# Nanobody side chains at a serine acetyltransferase interface

The target is a bacterial serine acetyltransferase.

Target sequence: MYILRFFYRESSYLFLDSSCSIGKGLFIQQGFSTIVMADLGDNCWINQQVTIGYKDKSGRPKIGNNVRITAGAKVLGNITIGDNVTVGANSVVVKDVPPNCVVVGIPARIIKRDGVTVDEKL

Starting nanobody, numbered sequentially rather than by an antibody scheme: QVQLQESGGGLVQAGGSLTLSCAVSGLTSDLLLVGWFRQAPGKEREFVAAIIWIVGSTYYTDSVKGRFTISRDNAKNTVFLQMNSLKPEDTAVYYCAAVDLSNDFRLRRADDYDYWGQGTQVTVSS

Computed backbone of the complex, before any changes:
């Protein structure tokens, strides 16, 4: 069946766990090297090279609505990402993120909250 | 608790290659960042490279980019540092180090790493 694989070449590097609850309007841009093992709310946006998965036996991430997880980001563990959060490129998030924040870095820190520039640890 | 055991140091000619290994045991969390620091005589420990255990993301100091590669073997619980195109200035004691990602740490700051190996000498001759 190699012709079907050639014409139906999925993003070979995209994995979505079928057991996850995923809301409406999920947009996966460039699903290259991307793993999603998390519950997602509505209208989320996931770029390439993103990993959202289990940290340990205690569970997997829960992602709110209108969350953007940008290229290369890692969101790990039994954590909650609030609504309207943006996770910056190549960031590593292993703690809960309040709503309406932009987080970046390794480990991730809050650089914007409710539209205001800040510098806060998670 | 996490324990780190290095191996693979030695003497090598400039331009040569060497592979360091760091055996990792006692893992209680998948959130481990494992890395390499080096200490040349009379200098402080300096960050070389790191890898996130569970997802494989890698980080390098500028002076080793393109020459060194950090990797992990899941089956053997081992982190490797492949060092190519070695230079005399790479001569140092190389230490494997680790920290939990949930800690408040800075990637390049040795004092923020909680677990350390014993060190292995790498000597690069002219």
């Amino acid at each position: 069946m190699y012709i079907l694989r050639f014409f139906y070449r999925e993003s070979s590097y995209l994995f979505l766990d079928s057991s996850c609850s995923i809301g409406k309007g999920l947009f996966i841009q460039q699903g290259f090297s991307t793993i999603v093992m998390a519950d997602l709310g509505d209208n989320c946006w996931i770029n390439q090279q993103v990993t959202i998965g289990y940290k340990d036996k205690s569970g997997r991430p829960k992602i709110g609505n209108n969350v953007r997880i940008t290229a290369g980001a890692k969101v790990l563990g039994n954590i909650t990402i609030g609504d309207n959060v943006t996770v910056g490129a190549n960031s590593v998030v292993v703690k809960d993120v309040p709503p309406n924040c932009v987080v970046v870095g390794i480990p991730a820190r809050i650089i914007k909250r409710d539209g205001v520039t800040v510098d806060e640890k998670l | 608790q996490v324990q780190l055991q290095e191996s693979g140091g030695g003497l090598v000619q400039a331009g040569g290659s060497l592979t360091l290994s760091c055996a990792v045991s006692g893992l209680t969390s998948d959130l481990l960042l494992v890395g390499w620091f080096r200490q040349a005589p009379g200098k402080e420990r300096e960050f070389v490279a790191a890898i996130i255990w569970i997802v494989g993301s890698t980080y390098y100091t500028d002076s080793v980019k393109g020459r060194f590669t950090i990797s992990r073997d899941n089956a053997k619980n081992t982190v490797f540092l492949q060092m190519n195109s070695l230079k005399p200035e790479d001569t140092a004691v190389y230490y494997c180090a680790a920290v939990d990602l949930s800690n408040d740490f800075r990637l390049r700051r040795a004092d923020d790493y909680d677990y350390w190996g014993q060190g292995t000498q790498v000597t690069v001759s002219s």

Structures and outcomes alike are computed predictions, not measurements.

## The target's Y54 and K55

What does the swap I54L do in the nanobody's CDR2, where I54 only grazes target Y54 and L76?

The calculation is essentially indifferent, so the starting design remains the template, the best design so far. L54 rests against target Y54, and binder D104 gains a salt bridge with target R109. Two similarly sized hydrophobic residues seem interchangeable here.

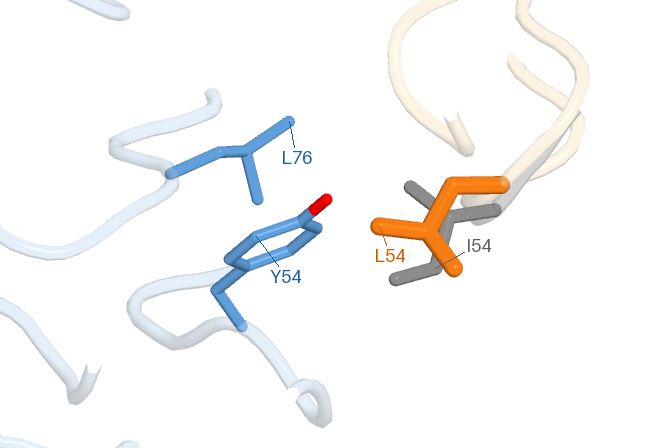
I54L beside target Y54 and L76, with the old side chain gray, the new one orange and target residues blue. In every panel, a dashed line is a polar contact in that particular model; the text follows the consensus of the predictions, so the two can differ.

In CDR1, D30 brushes target K55, while in CDR3, S102 makes a backbone hydrogen bond to target K95. How does D30W+S102D fare?

It is favored by the calculation and becomes the template. Both contacts persist, but the pose shifts. Binder D104 forms a salt bridge with target R109, and binder R106 settles against that same arginine despite their like charges. An acid at 102 may suit the nearby lysines, though neither swap can be credited separately.

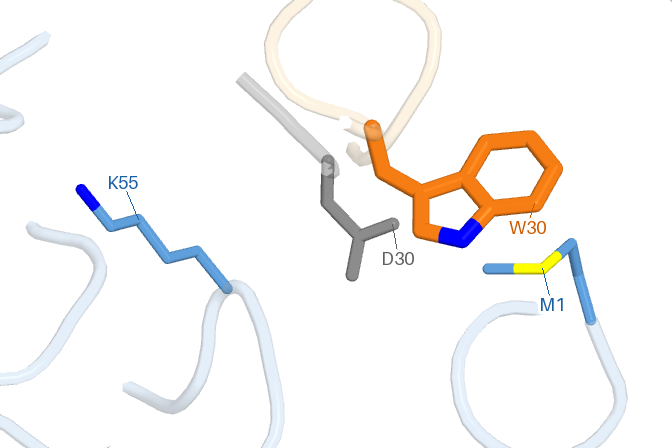
D30W with target M1 and K55.

Binder I54 now lies against target L4, Y8 and K55. What follows from I54P?

The predicted effect is strongly negative, and the nanobody can no longer be placed with confidence. Proline restricts the backbone and has less reach than isoleucine or leucine, so it may distort CDR2 and give up hydrophobic contact.

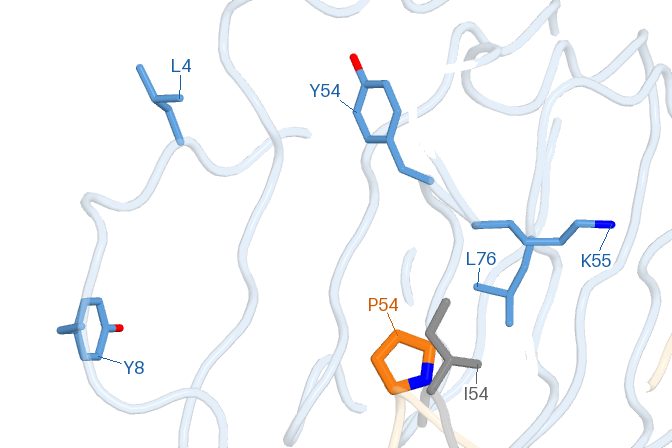
I54P among target L4, Y8, Y54, K55 and L76.

## CDR3 and its neighboring loops

Binder L101 lightly touches target V92, V94, I106 and P107, and binder F105 sits on P107. What about L101V+F105I?

The calculation strongly disfavors this variant and finds no reliable pose. Both new residues are hydrophobic but smaller and branched near the backbone, so they may fall short of this nonpolar patch. Either swap could be responsible.

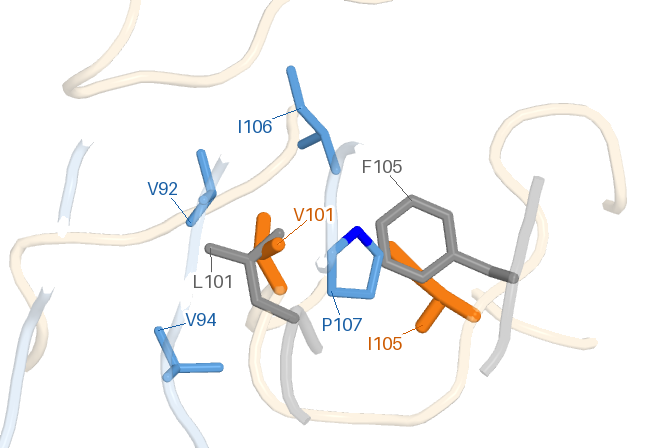
L101V+F105I facing target V92, V94, I106 and P107.

How does I52V+D102Y compare, given that I52 in CDR2 contacts target V92 and D102 has the backbone hydrogen bond to target K95?

It is heavily disfavored, with no dependable binding geometry. Valine might lose touch with V92, while tyrosine puts a bulky, neutral ring where a small acid sits near lysines. Their effects cannot be separated.

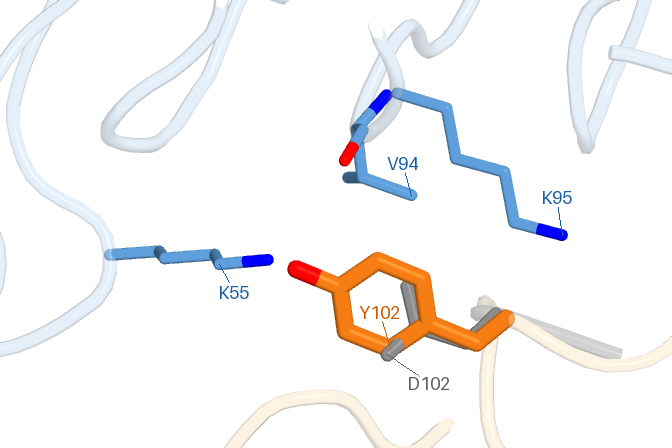
D102Y laid onto the template's pose, near target K55, V94 and K95.

Binder W30 skims target K55, and F105 covers target P107. Where does W30D+F105Y lead?

The predicted effect is large and negative, leaving the pose uncertain. Tyrosine's hydroxyl may be awkward against a nonpolar surface, or the tryptophan may matter more than its light contact suggests. Because F105 changes too, this reversal does not isolate the value of W30.

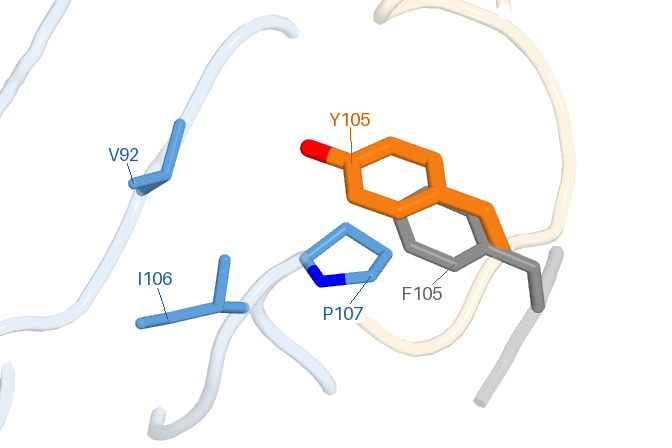
F105Y near target V92, I106 and P107.

What happens with S57R+D104Q, when S57 in CDR2 just reaches target K74, and D104 pairs with target R109 and leans on target K121?

This variant is strongly disfavored and yields no trustworthy complex. Both swaps make the binder more positive near basic target residues. Repulsion from K74, loss of the salt bridge, or both could explain the result.

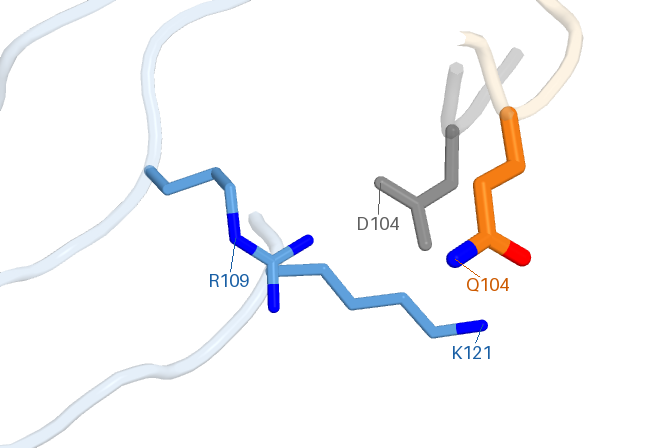
D104Q laid onto the template's pose, with target R109 and K121.

And D104P alone, at that same aspartate beside target R109 and K121?

Again the predicted effect is sharply negative, with no convincing placement. Proline removes the charge and constrains the loop. Both variants lacking D104 are consistent with a need for an acid here, although each has another possible cause.

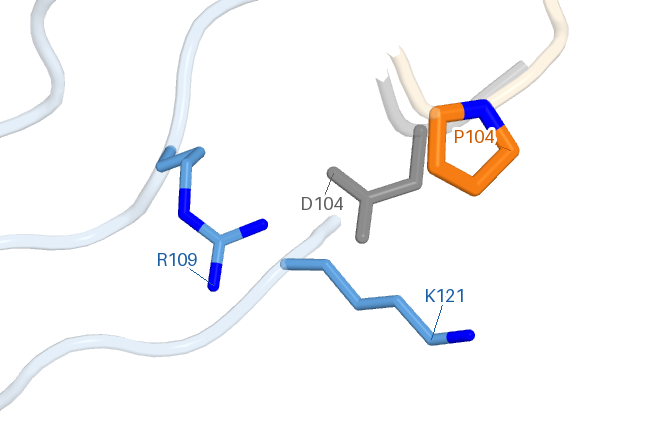
D104P laid onto the template's pose, beside target R109 and K121.

Binder L101 makes only light contact with target V92, V94, I106 and P107. What is the effect of L101Y?

The calculation disfavors it by a wide margin, and no clear pose emerges. Light contact need not mean spare room: a rigid ring with a polar tip may fit this patch poorly where leucine's shape is accommodated.

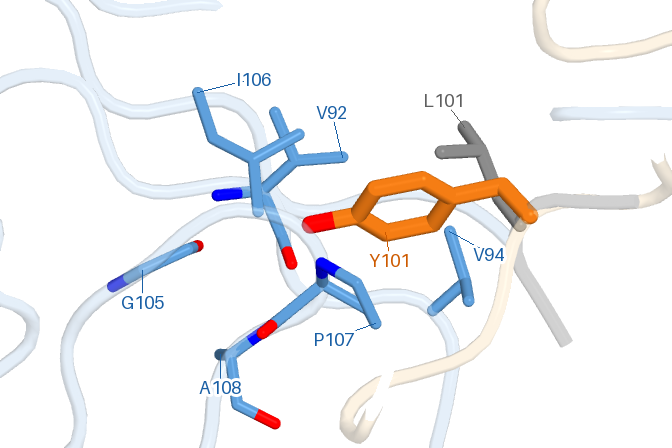
L101Y laid onto the template's pose, near target V92, V94, I106 and P107.

## Around the target's K55

In CDR1, L31 rests on target K55. How is L31I received?

The predicted effect is positive, and I31 joins the template. It still lies against K55, whose hydrocarbon stem can accept a nonpolar partner. Elsewhere, binder D104 gains a salt bridge with target K121, while binder I54 loses its packing on K55. Moving the side chain's branch may subtly reseat the loops, so the benefit could be indirect.

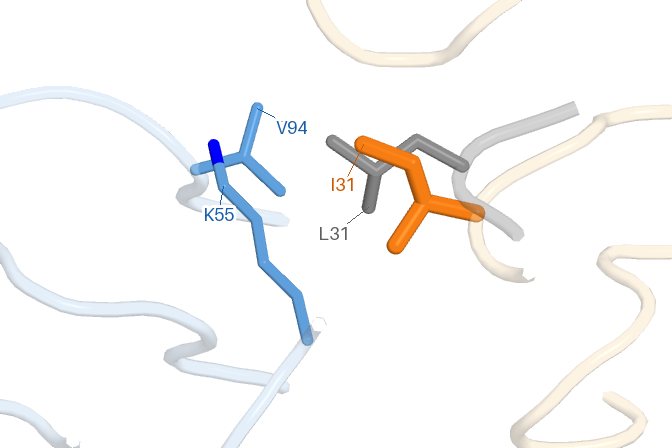
L31I with target K55 and V94.

Binder D102 now has a salt bridge to target K55 as well as its hydrogen bond to target K95, and L107 in CDR3 grazes target I106. What does D102F+L107E do?

It is strongly disfavored, and the predicted pose becomes unreliable. Phenylalanine cannot make the salt bridge, and glutamate brings charge toward a hydrophobic residue. Either could contribute.

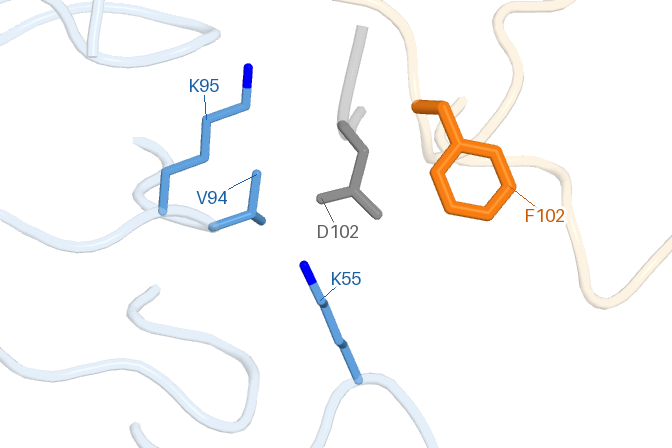
D102F laid onto the template's pose, near target K55, V94 and K95.

## The target's V92, I106 and P107

With binder F105 lying across target I106 and P107, how does F105M fare?

A large negative effect is predicted, with no settled pose. Methionine is hydrophobic but flexible, and lacks the flat face that packs well on proline. Together with the variants carrying isoleucine and tyrosine, this suggests a preference for a plain aromatic ring.

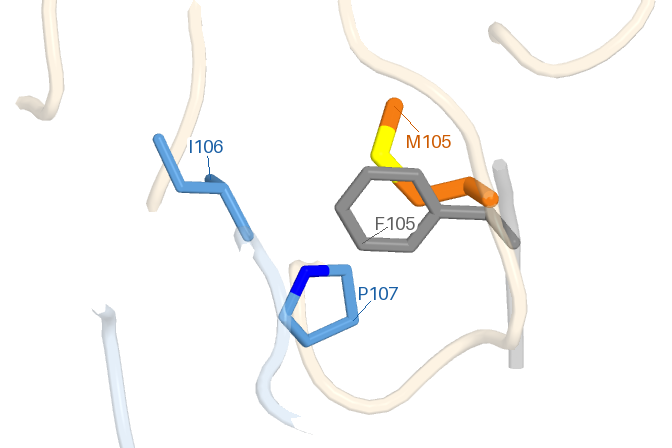
F105M beside target I106 and P107.

Binder I52 presses on target V92, and L107 brushes target I106. What comes of I52V+L107D?

The pair is heavily disfavored, leaving the complex poorly defined. It shortens one hydrophobic side chain and makes another acidic, both beside nonpolar target residues. I52V and an acid at 107 each recur in disfavored variants, but always with a second swap, so blame stays uncertain.

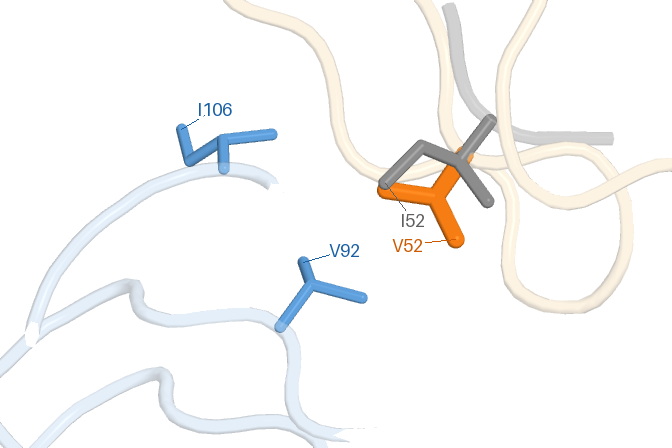
I52V with target V92 and I106.

In CDR2, Y59 lies against target I106. What does the calculation make of Y59V?

It favors the swap, which is carried into the template. V59 makes only glancing contact with I106, and binder F105 also stops packing on that residue. These reduced contacts do not explain the gain, though a smaller side chain might relieve crowding.

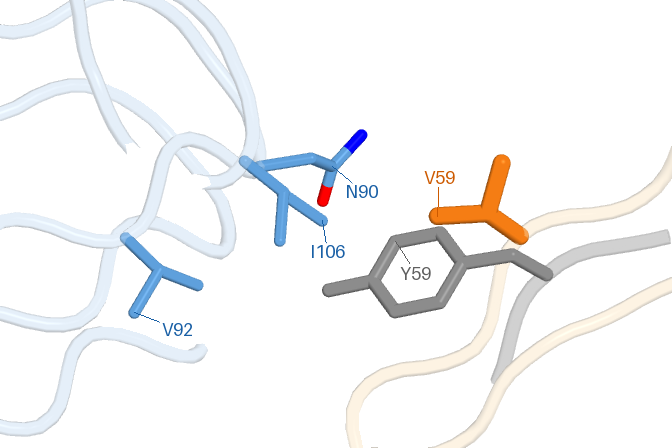
Y59V near target N90, V92 and I106.

## Along CDR3 and CDR1

The binder's own R109, in CDR3, has no consistent contact with the target. What is the effect of R109N?

The prediction is about unchanged, and the template keeps its arginine. N109 finds no lasting partner either, which probably explains why the lost charge matters little.

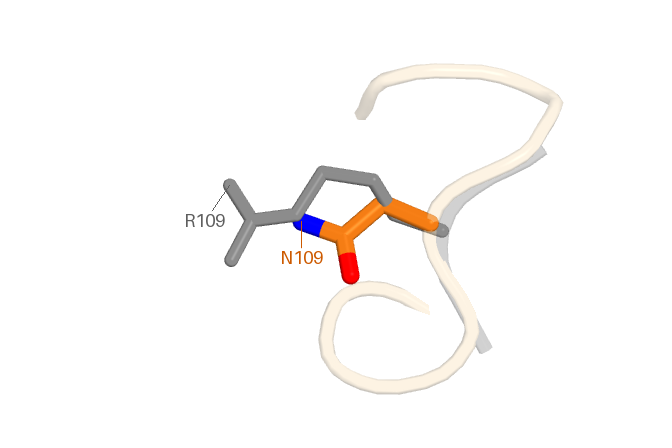
Binder R109N, with no target residue close enough to be drawn.

Binder L101 now rests on target V94. How does L101E compare?

The calculation strongly disfavors it and cannot place the nanobody reliably. A carboxylate against valine would give up water without gaining a partner. An acid seems to suit neighboring position 102, but charge preferences can change within a single residue.

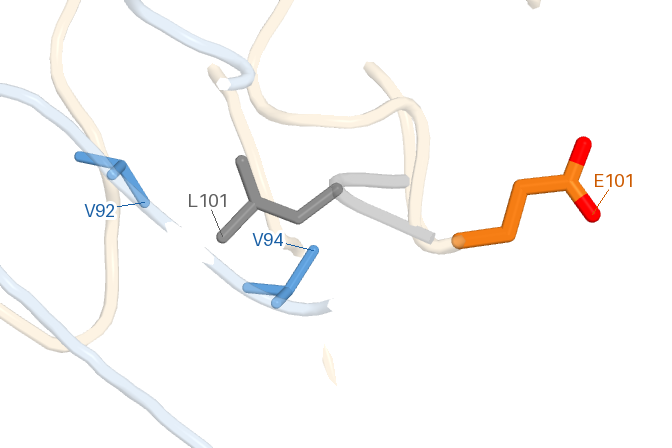
L101E laid onto the template's pose, near target V92 and V94.

What about N103S+R109N, where binder N103 lightly touches target K95 and binder R109 has no regular partner?

The predicted effect is negative. S103 still grazes K95, and N109 remains unengaged. Since R109N alone is neutral, suspicion falls on N103S or the combination. The contacts offer no explanation, though asparagine might help shape the loop.

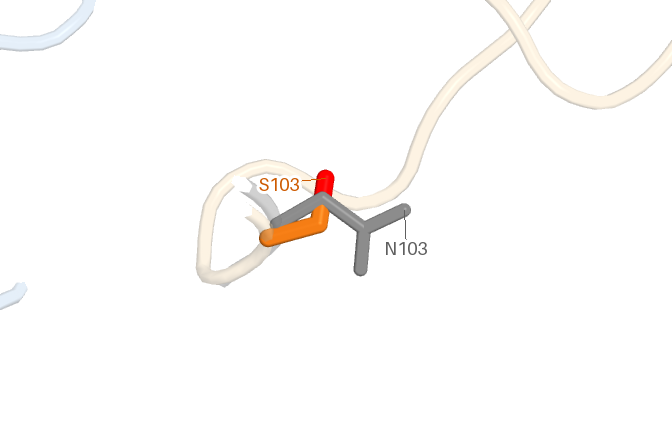
N103S, with no target residue close enough to be drawn.

Binder I31 sits against target K55. What does I31W bring?

It is strongly disfavored by the calculation. Yet W31 hydrogen-bonds to the backbone of K55 and packs on both K55 and target L76. Added contacts therefore do not account for the outcome. The large ring may disturb a fit that the compact leucine and isoleucine allow.

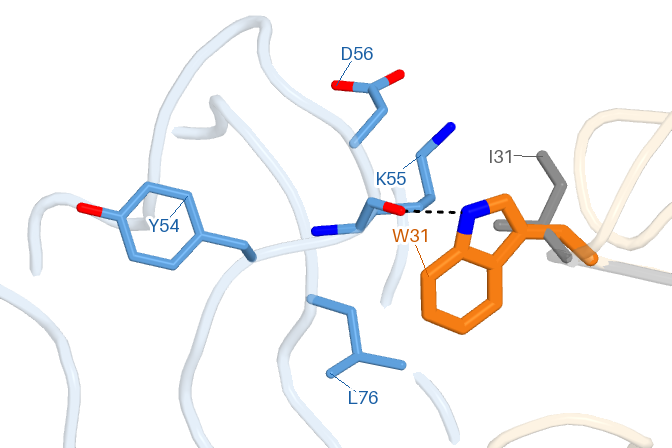
I31W among target Y54, K55, D56 and L76.

## The whole interface

The best design carries D30W+L31I+Y59V+S102D. The calculation strongly favors it over the start, although its predicted interface is only moderately confident.

Final nanobody: QVQLQESGGGLVQAGGSLTLSCAVSGLTSWILLVGWFRQAPGKEREFVAAIIWIVGSTVYTDSVKGRFTISRDNAKNTVFLQMNSLKPEDTAVYYCAAVDLDNDFRLRRADDYDYWGQGTQVTVSS

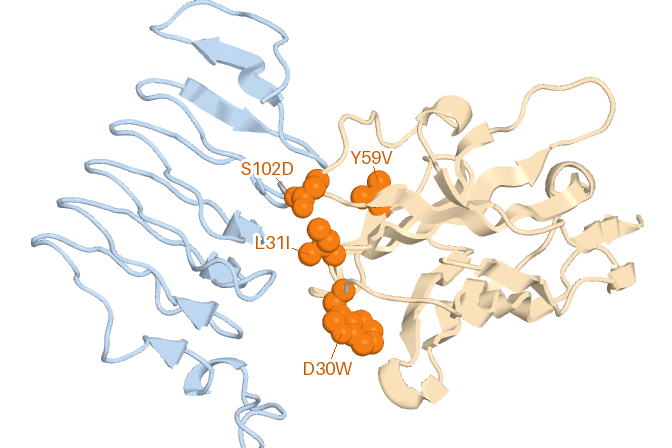
The final complex, with the target pale blue, the binder pale orange and side chains that differ from the start as orange spheres.

The predictions favor closely fitted nonpolar side chains on the target's hydrophobic surface: binder I52 on V92 and I106, L101 on V94, F105 on P107, and V55 on K74 and L76, though V55 is never varied. Against target K55, they favor isoleucine at binder position 31 and isoleucine or leucine at 54. At 59, valine is preferred to tyrosine.

Around that surface, the predictions favor acids facing the target's lysines. Binder D102 pairs with K55 and keeps a backbone hydrogen bond to K95, while D104 pairs with K121. Binder R106, also never varied, forms a salt bridge with target D119 while lying close to the like charge of target R109. W30 is retained, though its own contribution is unresolved.

The swaps to avoid, by these predictions, are proline at binder position 54 or 104, tryptophan at 31, tyrosine or glutamate at 101, and methionine at 105. Paired swaps add less certain warnings against shortening I52, L101 or N103, replacing F105 with isoleucine or tyrosine, and placing aromatics at 102, acids at 107 or arginine at 57.